Substitutions in an antibody Fv against an Xcc1710-like domain

The target is an Xcc1710-like domain-containing protein from a Gammaproteobacteria bacterium.

Target sequence (residues cited without a prefix): MELTKDNSNNNNFIKNYENHIVYIGNSVYKKNIIISRRKIDVWNIIGIESLSIDDFSLILDLNPEIVIVGTGDKFLSPNPEILYNLNNNNIGLEYMITESACKTFNVLLSENRNVVAALYL

Starting Fv (heavy chain H: and light chain L:, each numbered sequentially): VH: QVQLVESGGGLVQPGGSLRLSCAASGFSISFLQMSWVRQAPGKGLEWVSAIGGGAGDTYYADSVKGRFTISRDNSKNTLYLQMNSLRAEDTAVYYCARLGGSSYYEELIGVWGQGTLVTVSS VL: QSALTQPASVSGSPGQSITISCTGTSSDVEYLRYVSWYQQHPGKAPKLMIYGDKYRPSGVSNRFSGSKSGNTASLTISGLQAGDEADYYCSSEAYGEPYHVFGTGTKVEIK

Co-folded model of the target and the binder:
Amino acid sequence: MELTKDNSNNNNFIKNYENHIVYIGNSVYKKNIIISRRKIDVWNIIGIESLSIDDFSLILDLNPEIVIVGTGDKFLSPNPEILYNLNNNNIGLEYMITESACKTFNVLLSENRNVVAALYL
Amino acid sequence: QVQLVESGGGLVQPGGSLRLSCAASGFSISFLQMSWVRQAPGKGLEWVSAIGGGAGDTYYADSVKGRFTISRDNSKNTLYLQMNSLRAEDTAVYYCARLGGSSYYEELIGVWGQGTLVTVSS
Amino acid sequence: QSALTQPASVSGSPGQSITISCTGTSSDVEYLRYVSWYQQHPGKAPKLMIYGDKYRPSGVSNRFSGSKSGNTASLTISGLQAGDEADYYCSSEAYGEPYHVFGTGTKVEIK
């Protein structure tokens, strides 16, 4: 009997977010991550309040249509220079608390959009 | 064409209720931060409320907390402001807007509707 | 709710440059966070001229420039024209807060 699905389900849909932990497939993530349809990377940032354009280098390499930034449990605004630089590269940028970012990522992924989420946990 | 259109304004007595609508066209509001801003006649701009992207966390100015409720209906691409327990000082033109900050497209930064007048008077 | 302080009016002659100031006056706006500037003609909705302290949206003339130093932001209009006669408002996000505060407004007059 062929499994019809591990390959058809290798999209990185987020199963759950709770207690600062993200659940994707059978994996658990407790560190900040950058997530796209097929890739998950560690997001090595000093802190969510001190983001710079250099913290988006992996995201620029992925060249998504849109980046969803999850800012943790409370709203934070990043430096407008980040917004300006991403828009100049034709990359959309939206910020929200991490719980909302997880839900929004799944919706955009299900619509076959080229989305990246950068999640502060 | 990107456009926001408010409706639902009118004359209402103190203590009354009113629901404002803001219909968006040319873009989807489903994951965008959207705001209400008001302007009393002859006065300046005052931020009233915002709804966040995604799950839609809500935020209110102290002057309206507990009386006003922001919401949206993604299937109608429409933002709402439910205003209860209205007071004379709530008399203003109410705008829906994308305020400065993050944006999915640059043309969405700073998009405002035309406004709808709310008058609270006996 | 606090408001950012702006002069009530500023005037200039055609072709001159003028500057409008915007200063935080309370703990909610003690620091100016990402400042925007809006132009409003009578009976019209505000139009965004500057966001993020100094960035112009597409379609806004480079005669408009924004800057910020300390707790004061400035909008400069160079080459003043009749169409620039309007009310101008600054706004800021509160530091660490998800809400906005508008300035008191400045009427620009051409003389």

All structures and binding effects described here were computed, not measured.

The first variant combined H:A55M + H:D57N in CDR-H2, where H:A55 rested against the target's helical residue S100 and H:D57 grazed I97 and S100. The pair was predicted to be severely damaging, and the starting design remained the current lead. No reliable pose emerged, so neither new contacts nor the responsible substitution could be identified.

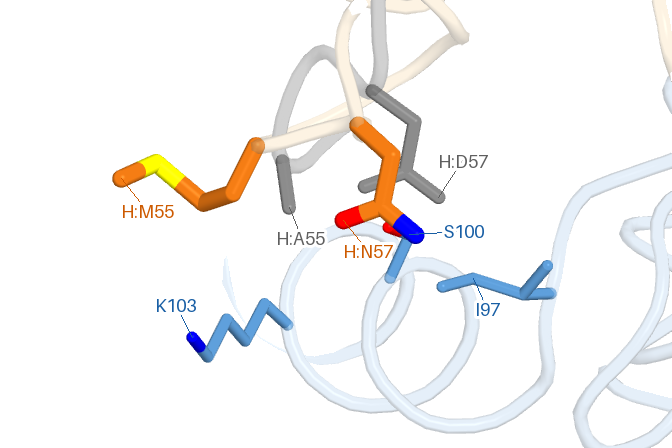
H:A55M + H:D57N near target I97, S100 and K103, with old side chains in gray, new ones in orange and target residues in blue. The close-ups each come from a single predicted structure, whose polar contacts are dashed; the text follows the consensus of the predictions, so the two can differ.

L:Y99R replaced a CDR-L3 tyrosine that had no consistent contact with the target. It was computed to be favorable and became the current lead. The arginine made no lasting contact either, but H:S102 and L:Y51 now packed on L83, and H:S102 hydrogen-bonded to the L93 backbone. The benefit was probably indirect, perhaps through a change in how the loops settled.

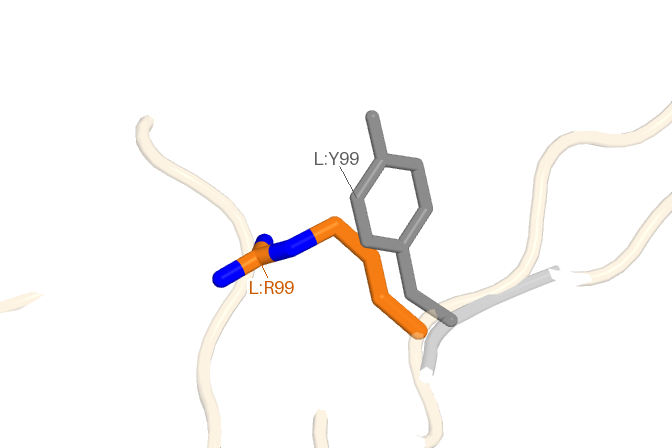
L:Y99R, with no target residue close enough to be drawn.

H:G52S + H:G54Y altered two glycines in CDR-H2. H:G52 had no regular partner, while H:G54 lightly touched M96, S100 and T104. This variant was predicted to bind better, and both substitutions were carried forward. H:S52 brushed Y95 and M96, and H:Y54 packed on T104 and V107, with a backbone hydrogen bond to T104. Elsewhere, H:D57 gained a hydrogen bond to S100 and H:Y104 lost one to R113. An aromatic ring covering helix surface that glycine could not reach is a plausible explanation, although neither substitution was tested alone.

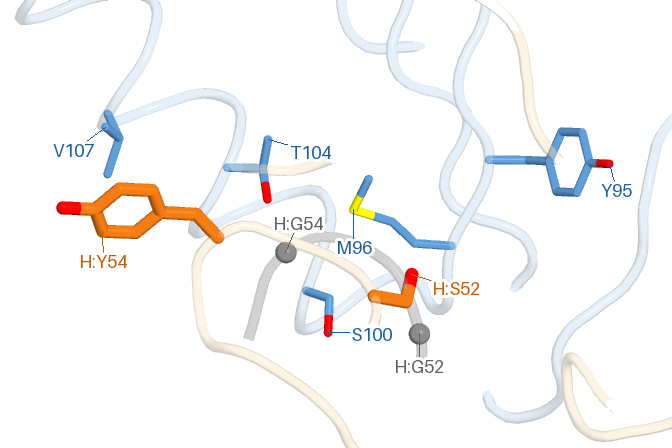
H:G52S + H:G54Y beside target Y95, M96, S100, T104 and V107.

In CDR-H3, H:G100S added a small polar side chain at a position without steady target contact. It was predicted to be tolerated, with essentially no change, and was not kept. The serine found no partner, which probably left it little to contribute.

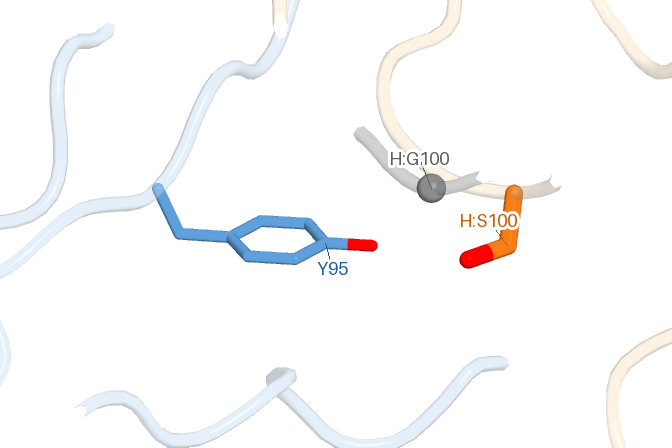
H:G100S near target Y95.

H:I109R, also in CDR-H3, replaced an isoleucine that only skimmed L83. The substitution was predicted to be advantageous and joined the current lead. The arginine hydrogen-bonded to N87, while a backbone hydrogen bond between H:G101 and Y95 disappeared. A long side chain with hydrogen-bond donors at its tip apparently suited this polar spot on the helix better than a short hydrophobic one.

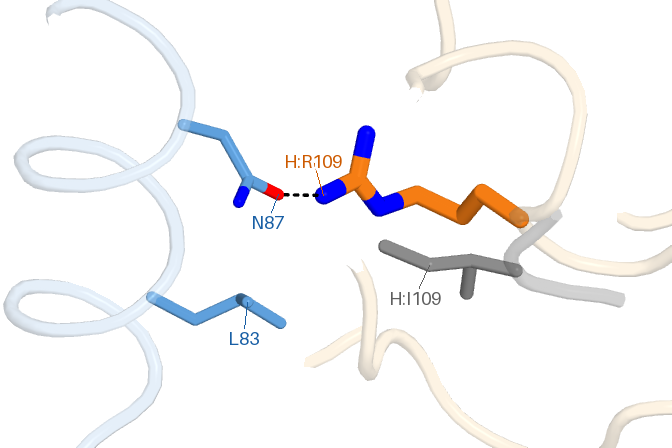
H:I109R with target L83 and N87.

H:G53I placed a branched side chain in CDR-H2, where glycine had made slight contact with M96 and T104. It was computed to be strongly unfavorable and was dropped. The isoleucine packed on M96, S100 and T104, H:Y54 reached K103, and H:Y104 formed hydrogen bonds with E94 and R113. However, H:F31 lost its packing on I68 and E94, and H:Q33 lost its backbone hydrogen bond to E94. The added bulk seems to have displaced CDR-H1, a reminder that new contacts can come at the expense of more valuable ones.

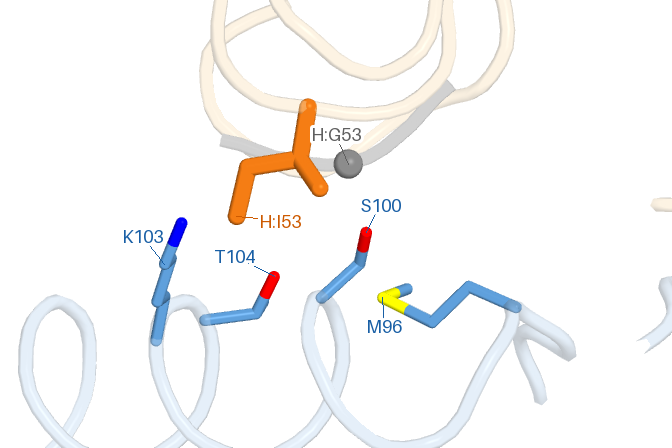
H:G53I against target M96, S100, K103 and T104.

H:D57W + H:S102V changed both CDR-H2 and CDR-H3. In the current lead, H:D57 packed on I97 and hydrogen-bonded to S100, and H:S102 lay loosely against L83, L93 and E94. The variant was predicted to bind far worse and was set aside. Tryptophan kept the I97 contact but not the hydrogen bond, valine only grazed E94 and Y95, and H:Y105 picked up G92. Losing the bond to S100 may have mattered, but the valine could also have been responsible.

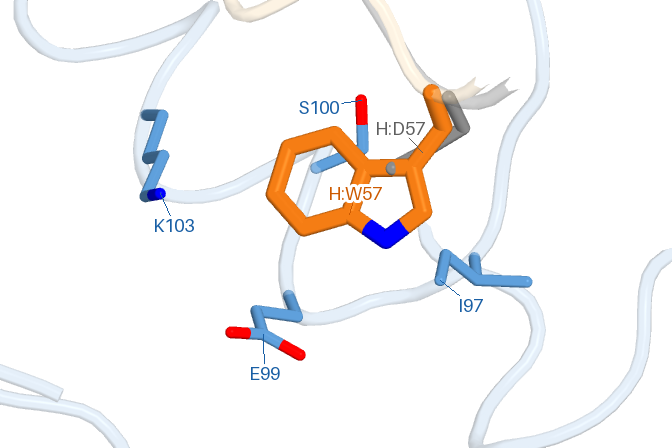
H:D57W beside target I97, E99, S100 and K103.

H:F31M + H:Y54R exchanged two aromatic residues. H:F31, in CDR-H1, packed against I66, I68, E94, T104 and L108, while H:Y54 lay on T104 and V107. Together the substitutions were predicted to be highly damaging, so the current lead stood. Arginine preserved the tyrosine's contacts, including the backbone hydrogen bond, and added a salt bridge to E111. Methionine retained I68, T104 and L108 but lost I66 and E94. A flexible chain may fill this largely hydrophobic patch less well than a ring, though the two effects could not be separated.

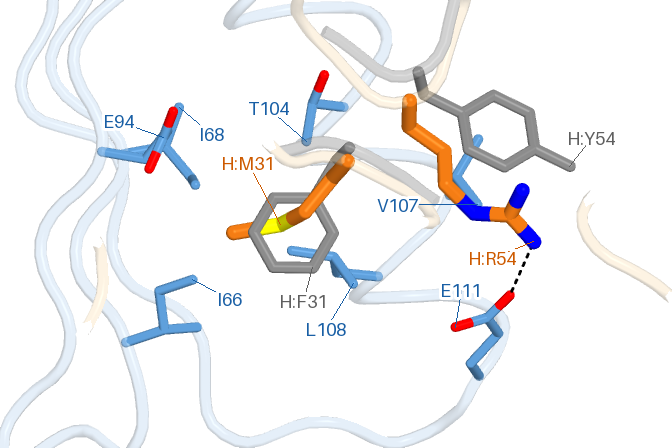
H:F31M + H:Y54R among target I66, I68, E94, T104, V107, L108 and E111.

H:L32F + H:Y104R involved a CDR-H1 leucine at the fringe of E94 and a CDR-H3 tyrosine packed along N90, I91 and G92. The combination was computed to be unfavorable and was not retained. Phenylalanine still made only slight contact with E94. Arginine packed on E65, N90 and I91 and hydrogen-bonded to the N90 backbone, but left G92. Meanwhile, L:Y34 traded P78 and N79 for L83. That shift suggests a disturbance reaching the light chain, which either substitution might have caused.

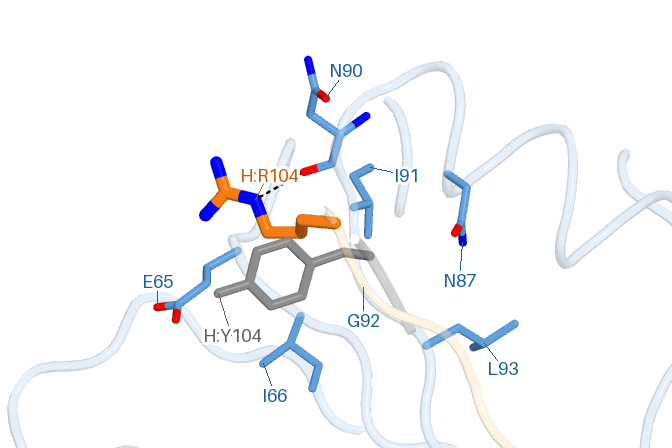
H:Y104R with target E65, I66, N87, N90, I91, G92 and L93.

H:S102Y enlarged the CDR-H3 serine that sat lightly against L83, L93 and E94. This variant was predicted to bind worse and was discarded. The tyrosine packed on P78, L83 and Y95, so the added contacts did not explain the result. Since valine here had also been part of an unfavorable variant, the position may prefer a small polar residue.

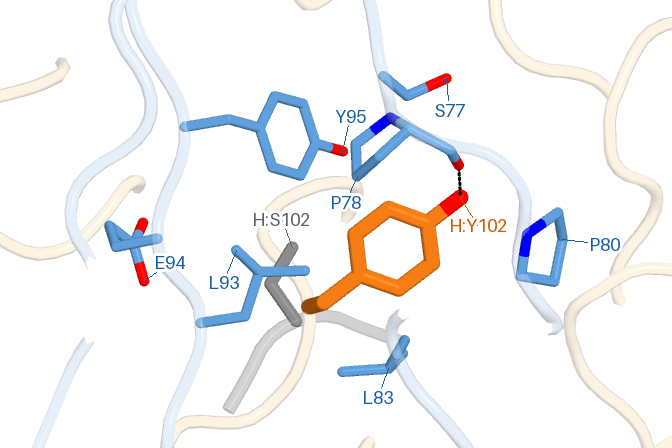
H:S102Y amid target P78, L83, L93, E94 and Y95.

H:Y59I removed a CDR-H2 ring that just reached I97. The change was computed to be unfavorable, and the tyrosine stayed. Isoleucine had no stable contact with the target, suggesting that the tyrosine's reach, or its support of the surrounding loop, was useful.

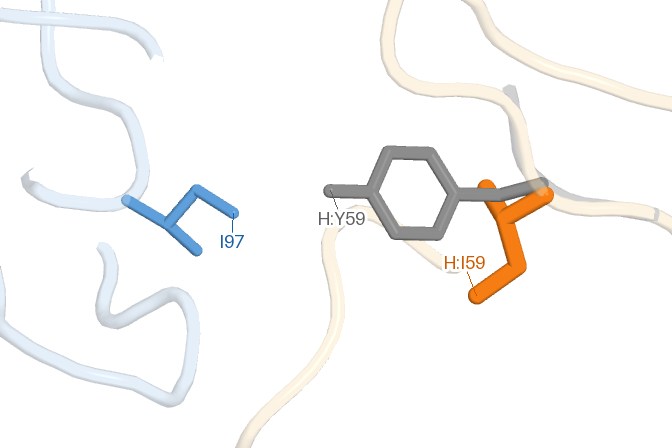
H:Y59I near target I97.

H:G101M gave a long, uncharged side chain to a CDR-H3 position that had only brushed L83. It was predicted to be tolerated but offered no clear gain, leaving the current lead unchanged. Methionine packed on P80, H:Y54 hydrogen-bonded to E111, and H:Y104 made backbone hydrogen bonds with N87 and L93. There appeared to be room for a side chain, though the contacts did not show why filling it brought no benefit.

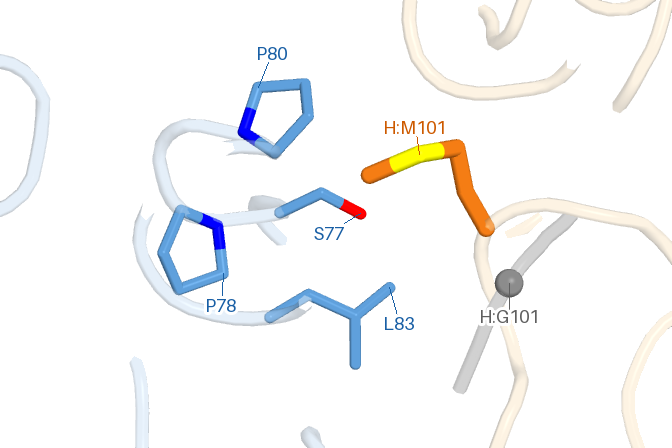
H:G101M beside target S77, P78, P80 and L83.

H:G101R put a charged side chain in place of the same glycine near L83. Binding was predicted to be much worse, and the variant was rejected. Arginine hydrogen-bonded to S77, and H:Y104 gained packing on E65. Because methionine had been tolerated, length alone was an unlikely cause. Confining a charged group in fairly hydrophobic surroundings may have cost more than the hydrogen bond returned.

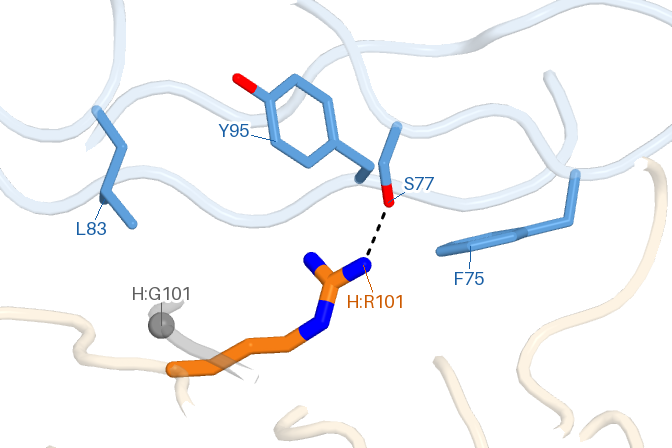
H:G101R among target F75, S77, L83 and Y95.

H:D57K + H:Y59R made two CDR-H2 positions positive, replacing the aspartate that engaged I97 and S100 and the tyrosine that grazed I97. The pair was predicted to be very damaging and was not adopted. The Fv took up a different pose, in which H:K57 lay near the like-charged K39 and H:R59 had no steady partner. Loss of the original contacts and charge repulsion may both have contributed.

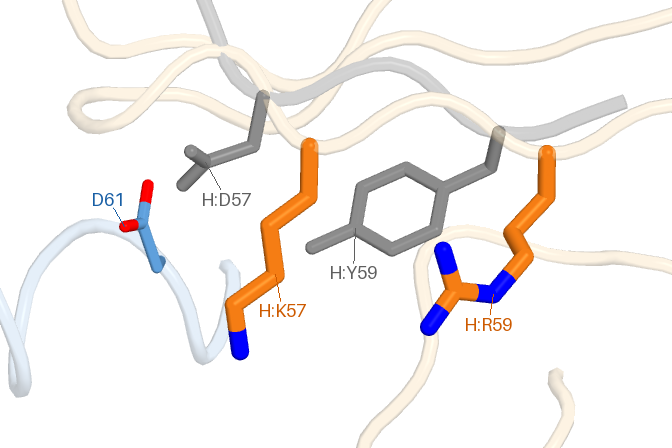
H:D57K + H:Y59R near target D61, with the previous binder superimposed on the new pose.

The best design overall carried L:Y99R + H:G52S + H:G54Y + H:I109R. It was predicted to bind far better than the starting Fv, with a confidently modelled interface.

Final Fv: VH: QVQLVESGGGLVQPGGSLRLSCAASGFSISFLQMSWVRQAPGKGLEWVSAISGYAGDTYYADSVKGRFTISRDNSKNTLYLQMNSLRAEDTAVYYCARLGGSSYYEELRGVWGQGTLVTVSS VL: QSALTQPASVSGSPGQSITISCTGTSSDVEYLRYVSWYQQHPGKAPKLMIYGDKYRPSGVSNRFSGSKSGNTASLTISGLQAGDEADYYCSSEAYGEPRHVFGTGTKVEIK

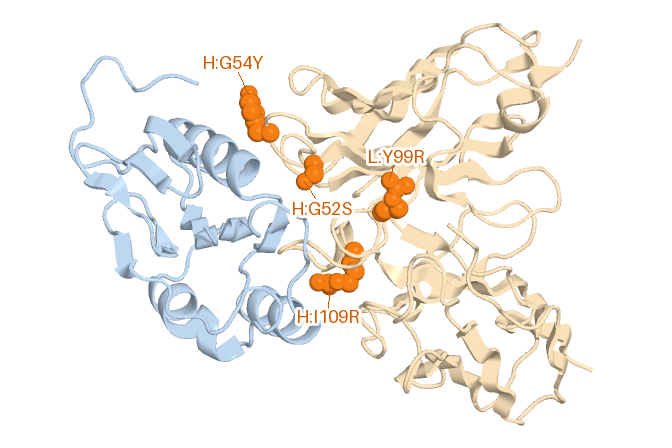
The final complex, with the target in pale blue, the binder in pale orange and side chains that differ from the start as orange spheres.

For this target, the predictions favor aromatic packing supported by well-placed polar groups. In the heavy chain, that means H:F31 on the patch around I66, I68 and L108, H:Y54 on T104 and V107 (introduced together with H:S52), and H:Y104 along N90 to G92. The polar anchors are H:D57 at S100, H:R98 and H:Q33 at E94, and H:R109 and H:S103 at N87. The light chain covers F75 to Y84 with L:Y34, L:Y51, L:Y55, L:Y95 and L:P98, while L:R33, L:E93 and L:G96 supply hydrogen bonds to S77 and F75. Arginine is preferred to tyrosine at L:99 despite making no steady contact.

The predictions also favor keeping glycine at H:53, serine at H:102 and tyrosine at H:59, and avoiding arginine at H:101. Every variant that replaced H:D57, H:F31, H:Y54 or H:Y104 was computed to be worse, although each carried a second substitution. Extra contacts were not enough by themselves, especially when they displaced existing packing.